Student: How does a nanobody grip a site where charged lysine and arginine side chains surround a hydrophobic patch and a strand with backbone groups to satisfy? The target is a bacterial glutaredoxin family protein.

Target: MKEIVVYSSPTCPDCHALKEYLRAKGIKFTDRDIMDERWRNELEQKYGRLATPTIVIGSRVFVGFRENLKDIEEALK

Starting nanobody: QVQLQESGGGLVQAGGSLRLSCTTSGFTSDNTSVSWFRQAPGEEREFVGAIVVASGYTDYADSVKGRFTISRDNAKNTFYLQMNSLKTEDTAVYYCAKANVIVLGGDEEDYAYWGQGTQVTVSS

This is the structural model for those sequences.
Amino acid sequence: MKEIVVYSSPTCPDCHALKEYLRAKGIKFTDRDIMDERWRNELEQKYGRLATPTIVIGSRVFVGFRENLKDIEEALK
Amino acid sequence: QVQLQESGGGLVQAGGSLRLSCTTSGFTSDNTSVSWFRQAPGEEREFVGAIVVASGYTDYADSVKGRFTISRDNAKNTFYLQMNSLKTEDTAVYYCAKANVIVLGGDEEDYAYWGQGTQVTVSS
């Protein structure tokens, strides 16, 4: 079973859309809110951006939900 | 049209060093990873390491940690694999590859574009 981690922020509409999508499909995920300094620093150091959402599915990392919807759907199969 | 071309392979004595180059073109985003894989005769292709293009963050297979280093030269669109303390079991064809998204893993199916490979032979 693939591990899913979401880096998100509270005022991010694309983040809300992603979380609603995952919840509607019954997909479990770990939410890492970048208001927490640990997750903000991790996101920038590993991925070079403070862009939210950043979605980790197994070894794959997607920057943006709607922009990558098709690839995210494929990765979740 | 993404293109990758490896160079710098050759014959080297065990304990020696060699630097491979991966010259790239056609990248449209730095939200991606470049990786090195290798394949010895009769073996499956093995992950060596990867670099996240945007951040420079690197990850390595356990078998090469501490001996191999991946780096980048933005000015020349070139990624390097510095191989130190080479062993005979490092003998392989080395490939660089590019994913369509950021990948920090050794699954070759996550990589969409591949170079033709460069031979590294480590003699004892």
């Amino acid at each position: 079973m693939k591990e899913i981690v979401v880096y998100s922020s509270p005022t991010c509409p694309d983040c809300h859309a992603l979380k609603e999508y995952l919840r509607a499909k019954g997909i479990k995920f770990t939410d890492r809110d970048i208001m927490d300094e640990r997750w903000r620093n991790e996101l920038e150091q590993k991925y070079g951006r403070l862009a939210t959402p950043t979605i980790v599915i197994g070894s794959r990392v997607f920057v943006g939900f709607r922009e990558n919807l098709k690839d995210i759907e494929e990765a979740l199969k | 049209q993404v293109q990758l071309q490896e160079s710098g392979g050759g014959l080297v004595q065990a304990g020696g060093s060699l630097r491979l180059s991966c010259t790239t073109s056609g990248f449209t985003s730095d939200n991606t990873s470049v990786s090195w894989f290798r394949q010895a005769p009769g073996e499956e292709r093995e992950f060596v390491g990867a670099i996240v293009v945007a951040s420079g963050y690197t990850d390595y297979a356990d078998s090469v940690k501490g001996r191999f280093t991946i780096s980048r030269d933005n000015a020349k669109n070139t990624f390097y694999l510095q191989m130190n303390s080479l062993k005979t079991e490092d003998t392989a064809v080395y490939y660089c590859a590019k994913a369509n998204v950021i990948v920090l893993g050794g699954d070759e199916e996550d990589y969409a574009y591949w170079g033709q490979g460069t031979q590294v032979t480590v003699s004892s």

Tutor: With each chain numbered sequentially, binder I102 and I102's CDR3 neighbour L104 pair backbones with target V61 and S59, while binder V101 rests on target R60 and F62. CDR2 meets target K46 and Y47, and binder D30 and D110 form salt bridges with target R49 and R60. All structures and outcomes here are computed, not measured. Each mutant is built on and compared with the reference, the best design so far.

Student: Would Y57->N with I102->L give me a better binder?

Tutor: No, a far worse one is predicted. In the reference, binder Y57 lies against target K46, and I102 against target Y47 and V61. The mutant cannot be placed reliably. Losing the ring or shifting the branch could spoil the fit, but the two edits aren't separated.

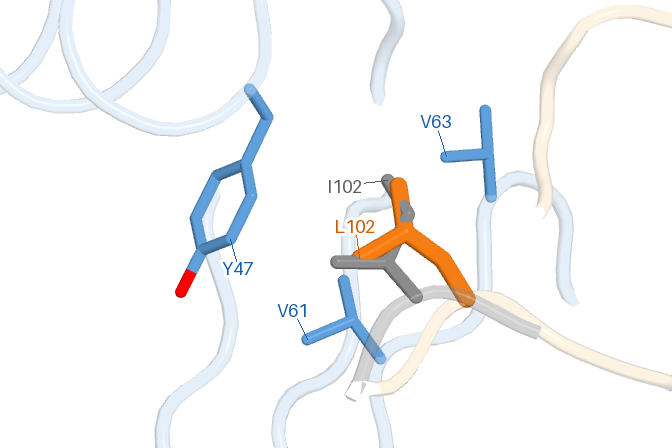
Binder I102->L beside target Y47, V61 and V63, with the old side chain gray, the new one orange and target residues blue. In every panel, a dashed line is a polar contact in that particular model; the discussion ignores those that don't recur across predictions.

Student: Do V103->H and L104->Y damage binding?

Tutor: They do; predicted binding suffers badly. Binder V103 touches target S59, and L104 pairs with its backbone. No dependable arrangement emerges with the new rings, perhaps because their bulk disturbs that pairing.

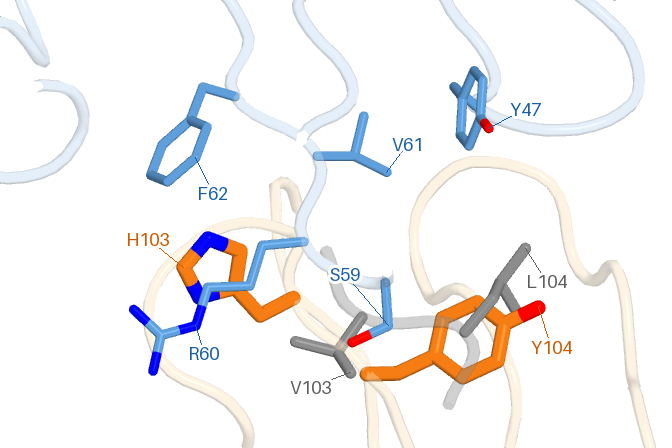
Binder V103->H and L104->Y, overlaid on the reference pose, with target Y47, S59, R60, V61 and F62.

Student: Does binding get worse or better with A54->L and L104->I?

Tutor: Better, by prediction, and this becomes the reference. Binder A54 only grazes the target, whereas L54 settles against target G48 and R49. Binder I104 keeps the backbone pairing and also reaches target Y47. The added packing apparently outweighs losing D30's salt bridge and some D110 contacts, though neither edit can take sole credit.

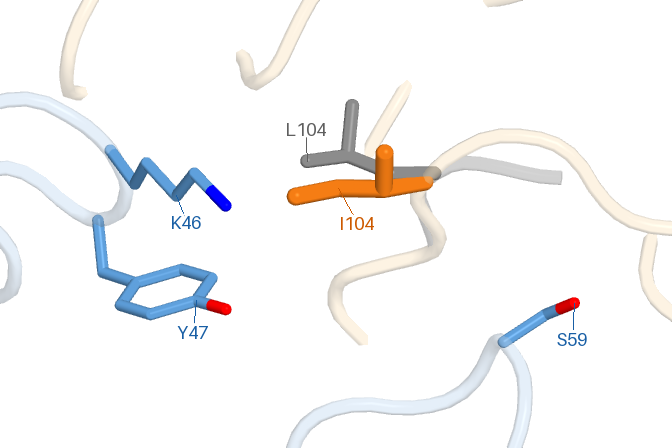
Binder L104->I with target K46, Y47 and S59.

Student: Does Y57->F with V101->T weaken or strengthen binding?

Tutor: It weakens predicted binding. Binder F57 still meets target K46, and T101 keeps valine's contacts while adding a hydrogen bond to the target V61 backbone. These contacts don't explain the loss.

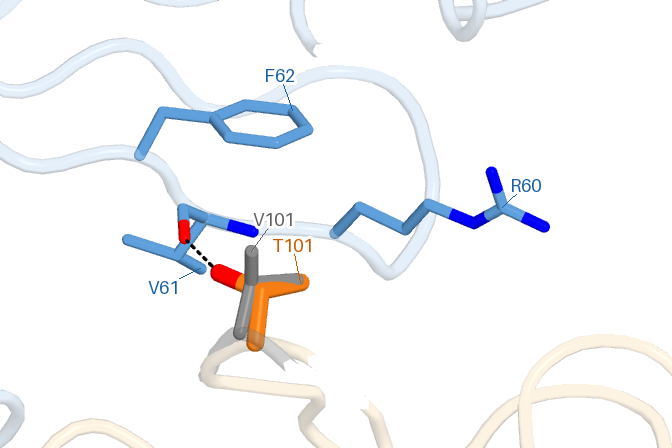
Binder V101->T with target R60, V61 and F62.

Student: True or false: L54->T with G106->L changes binding very little.

Tutor: False; modelled binding deteriorates sharply, leaving no trustworthy pose. Threonine offers less hydrophobic reach toward target G48 and R49, while leucine may restrict the loop where binder G106 skims target S59. Either could be responsible.

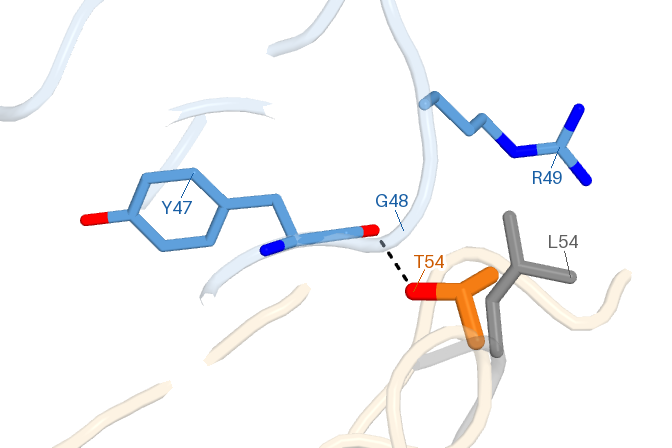
Binder L54->T with target Y47, G48 and R49.

Student: Would Y57->F with V101->A improve on the reference?

Tutor: No, it is expected to bind far worse, and its placement is uncertain. Alanine would cover less of target R60 and F62 than binder V101 does. Since F57 stays against target K46 when paired with T101, shrinking position 101 is the likelier cause of the lost pose.

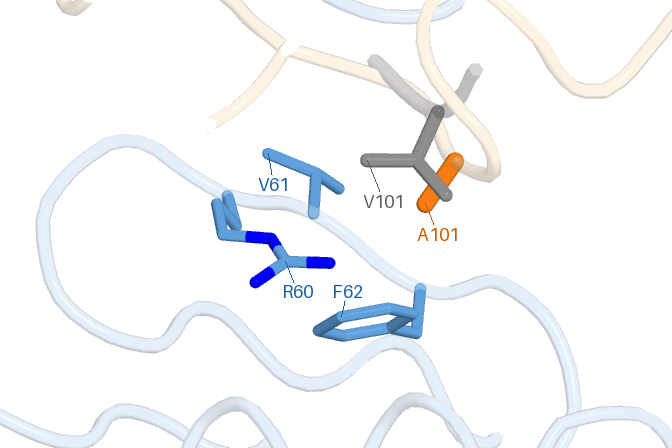
Binder V101->A with target R60, V61 and F62.

Student: Assess whether L54->G damages binding.

Tutor: It does; computed binding suffers. Binder L54 leans on target G48 and R49, but glycine keeps no consistent contact. This single edit suggests that leucine's packing contributes.

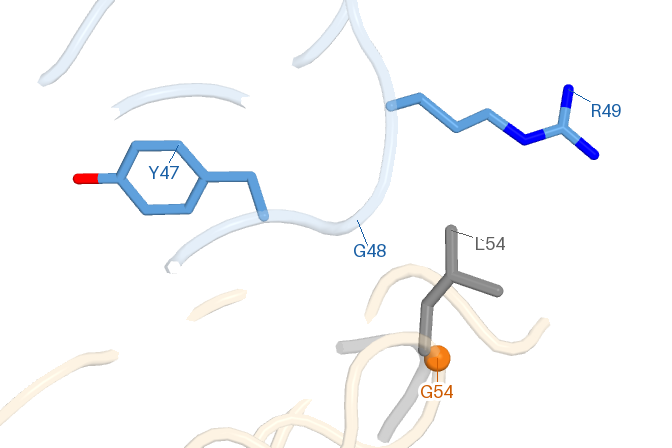
Binder L54->G with target Y47, G48 and R49.

Student: Is binding worse or better with L54->F?

Tutor: Much worse, the prediction says. Leucine's contact with target G48 and R49 gives way to an unresolved complex. A broad, rigid ring probably fits poorly there, so hydrophobicity alone seems insufficient.

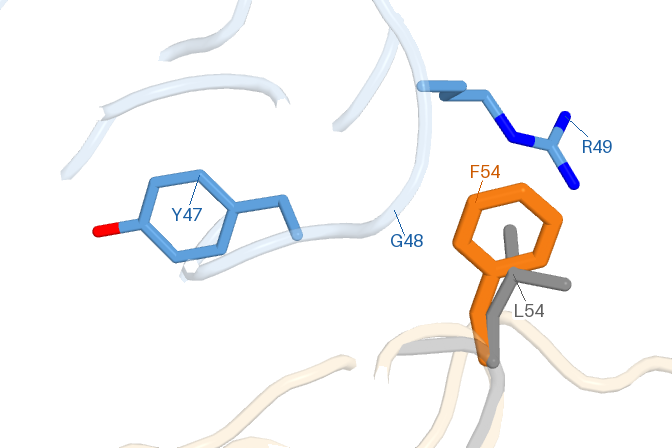
Binder L54->F, overlaid on the reference pose, with target Y47, G48 and R49.

Student: Do N31->L and E109->L weaken or strengthen binding?

Tutor: They strengthen predicted binding, and both enter the reference. Binder L31 touches target V63, as asparagine does. Binder E109 hardly meets target R60, despite their opposite charges, whereas L109 hydrogen-bonds to it through its own backbone. That may reflect a better seated loop, but the edits come together.

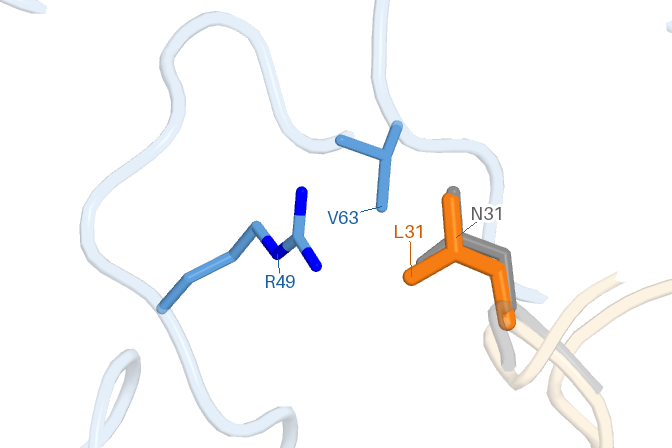
Binder N31->L with target R49 and V63.

Student: True or false: V101->T alone makes little difference.

Tutor: False; predicted binding falls steeply. Binder T101 stays on target R60 and F62 and bonds to the V61 backbone, and binder D110 gains a bond to target S59. However, binder G106 and L109 lose their backbone bonds to target S59 and R60. The hydroxyl may be costly to remove from water and may shift the loop.

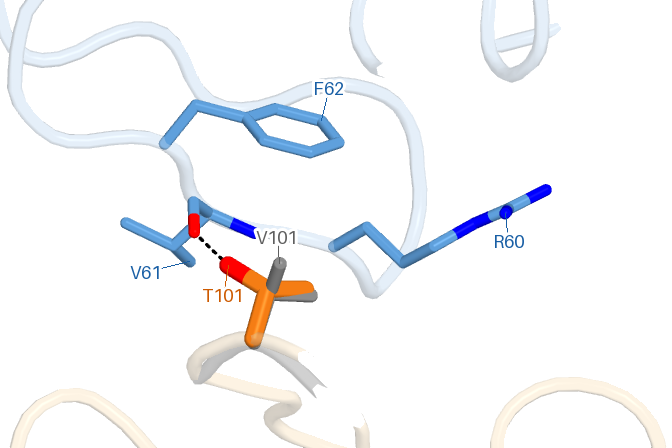
Binder V101->T beside target R60, V61 and F62.

Student: Would L31->N with L109->S give me a better binder?

Tutor: No, an equivalent one is predicted, so the reference keeps both leucines. Binder N31 still touches target V63 and S109 retains the backbone bond to target R60, though G106 loses its bond to target S59. Neither leucine seems essential, which hints that the earlier gain comes from removing glutamate.

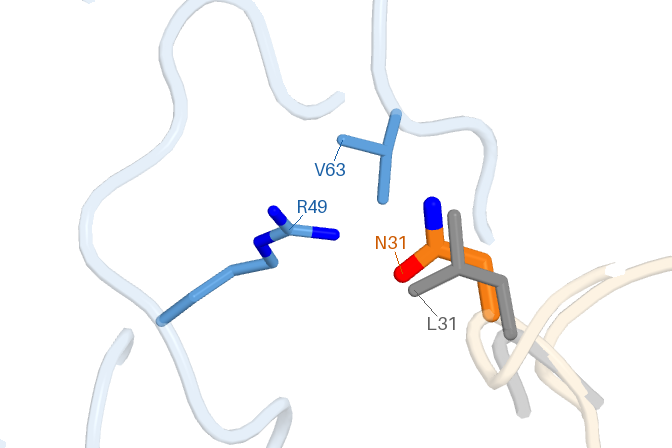
Binder L31->N with target R49 and V63.

Student: Does A99->G damage binding?

Tutor: It doesn't; modelled binding improves, and G99 joins the reference. Neither residue makes lasting contact with the target. Elsewhere, binder D30 regains its salt bridge to target R49, and V101 shifts from target R60 to V61. Binder I104 leaves target Y47 and adds backbone bonding to S59. Glycine plausibly lets CDR3 settle differently.

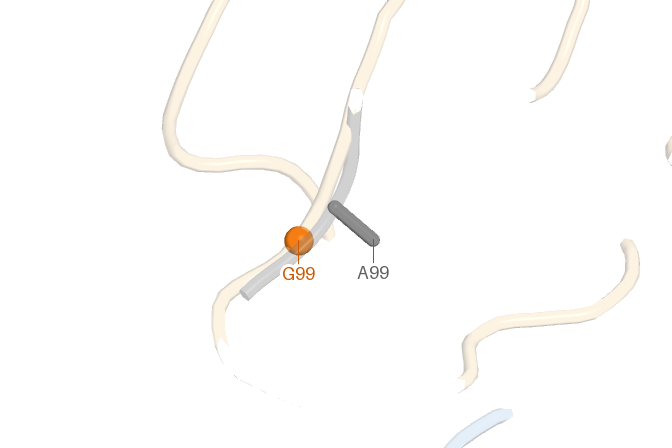
Binder A99->G, with no target residue near enough to draw.

Student: Does binding get worse or better with V52->N and Y57->W?

Tutor: Far worse, by prediction, with no reliable placement. In the reference, binder V52 brushes target K46 and Y47, and Y57 rests on K46. Added polarity or the larger ring could upset this contact with the helix.

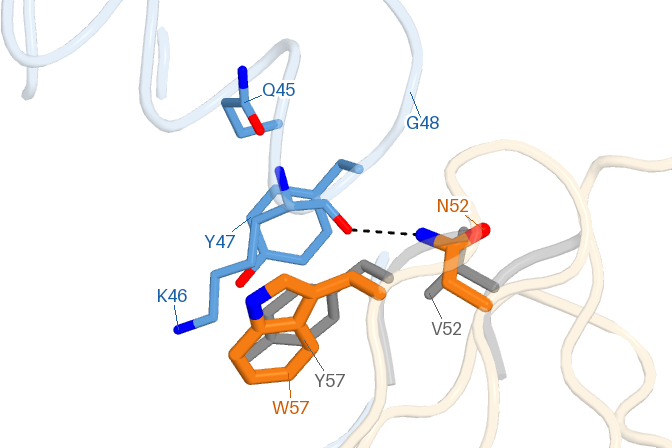
Binder V52->N and Y57->W with target Q45, K46, Y47 and G48.

Student: Does combining L54->G and V101->T weaken or strengthen binding?

Tutor: It weakens computed binding. Binder G54 gives up the packing on target G48 and R49. T101 keeps valine's contact with target V61 and F62 and bonds to the V61 backbone, but again that bond brings no net benefit.

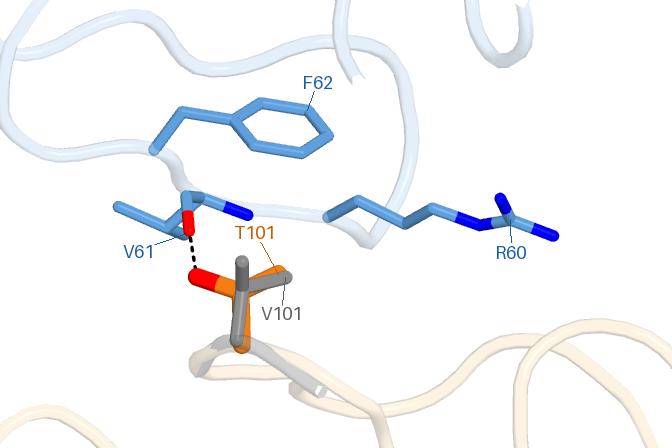
Binder V101->T near target R60, V61 and F62.

Student: True or false: G105->L leaves binding much the same.

Tutor: False; predicted binding deteriorates greatly. Either residue only skims target S59, but with leucine, neighbouring binder I104 and G106 lose backbone bonds to it, and V101 slips from target V61 back to R60. Glycine probably permits a turn that leucine resists.

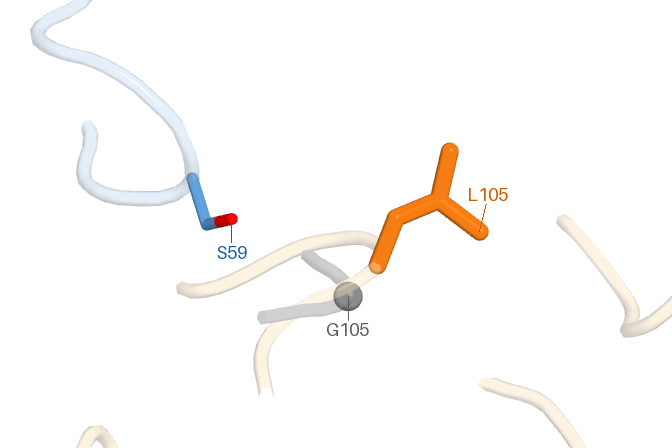
Binder G105->L with target S59.

Student: Would L54->I give me a better binder?

Tutor: No, a worse one is expected. Binder I54 keeps contact with target R49 but loses G48. The two side chains are isomers, so where they branch appears to matter.

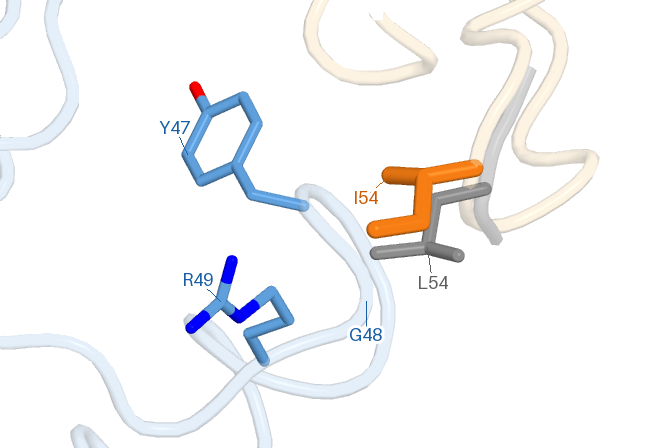
Binder L54->I with target Y47, G48 and R49.

Student: Assess whether L54->G alone damages binding in the current reference.

Tutor: It does; predicted binding suffers. Contact with target G48 and R49 disappears again, and the intervening edits seem not to make leucine dispensable.

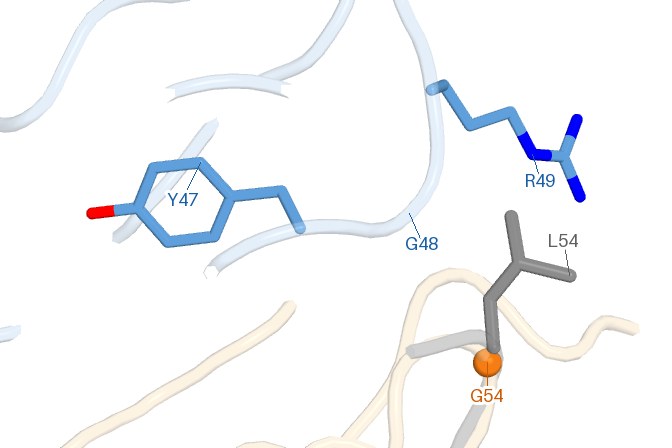
Binder L54->G beside target Y47, G48 and R49.

Student: Is binding worse or better with V101->I and I104->L?

Tutor: Worse, as modelled. Binder I101 keeps target F62 but trades V61 for R60, and L104 retains only its backbone pairing with target S59. Binder D110 gains packing on target R60, while G106 and L109 lose their backbone bonds. Either edit might displace the loop.

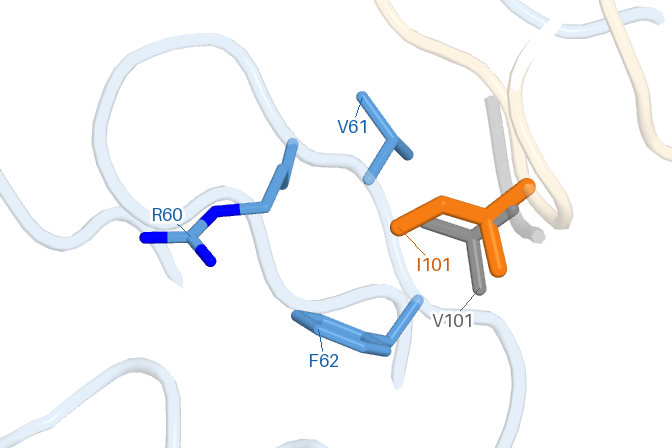
Binder V101->I with target R60, V61 and F62.

Student: Which design comes out best overall?

Tutor: The one carrying N31->L, A54->L, A99->G, L104->I and E109->L. It is predicted to bind far better than the start, with a confidently modelled interface.

Final nanobody: QVQLQESGGGLVQAGGSLRLSCTTSGFTSDLTSVSWFRQAPGEEREFVGAIVVLSGYTDYADSVKGRFTISRDNAKNTFYLQMNSLKTEDTAVYYCAKGNVIVIGGDELDYAYWGQGTQVTVSS

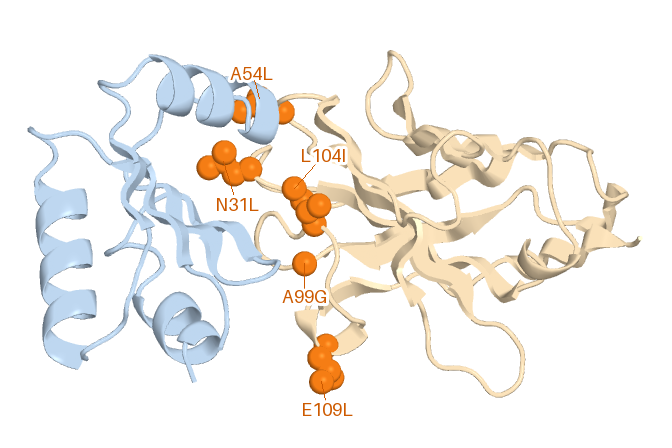
The final complex, with the target pale blue, the binder pale orange and side chains that differ from the start as orange spheres.

Student: What does this target want from a binder?

Tutor: The predictions favor a CDR3 whose backbone pairs with target S59 and V61, presented by I104 and I102. They favor valine at binder 101 against target V61 and F62, and glycines at 99 and 105, probably for loop shape. Leucine is the best residue tried at binder 54, covering target G48 and R49. Binder S55 and Y57 meet the helix, and acidic D30 and D110 pair with the target's arginines. Position 31 accepts leucine or asparagine, and 109 leucine or serine.

They disfavor glycine, isoleucine or phenylalanine at 54, threonine at 101 despite its hydrogen bond, and leucine at 105. Rings at 103 and 104 and replacements for Y57 also fare poorly, though only as paired edits.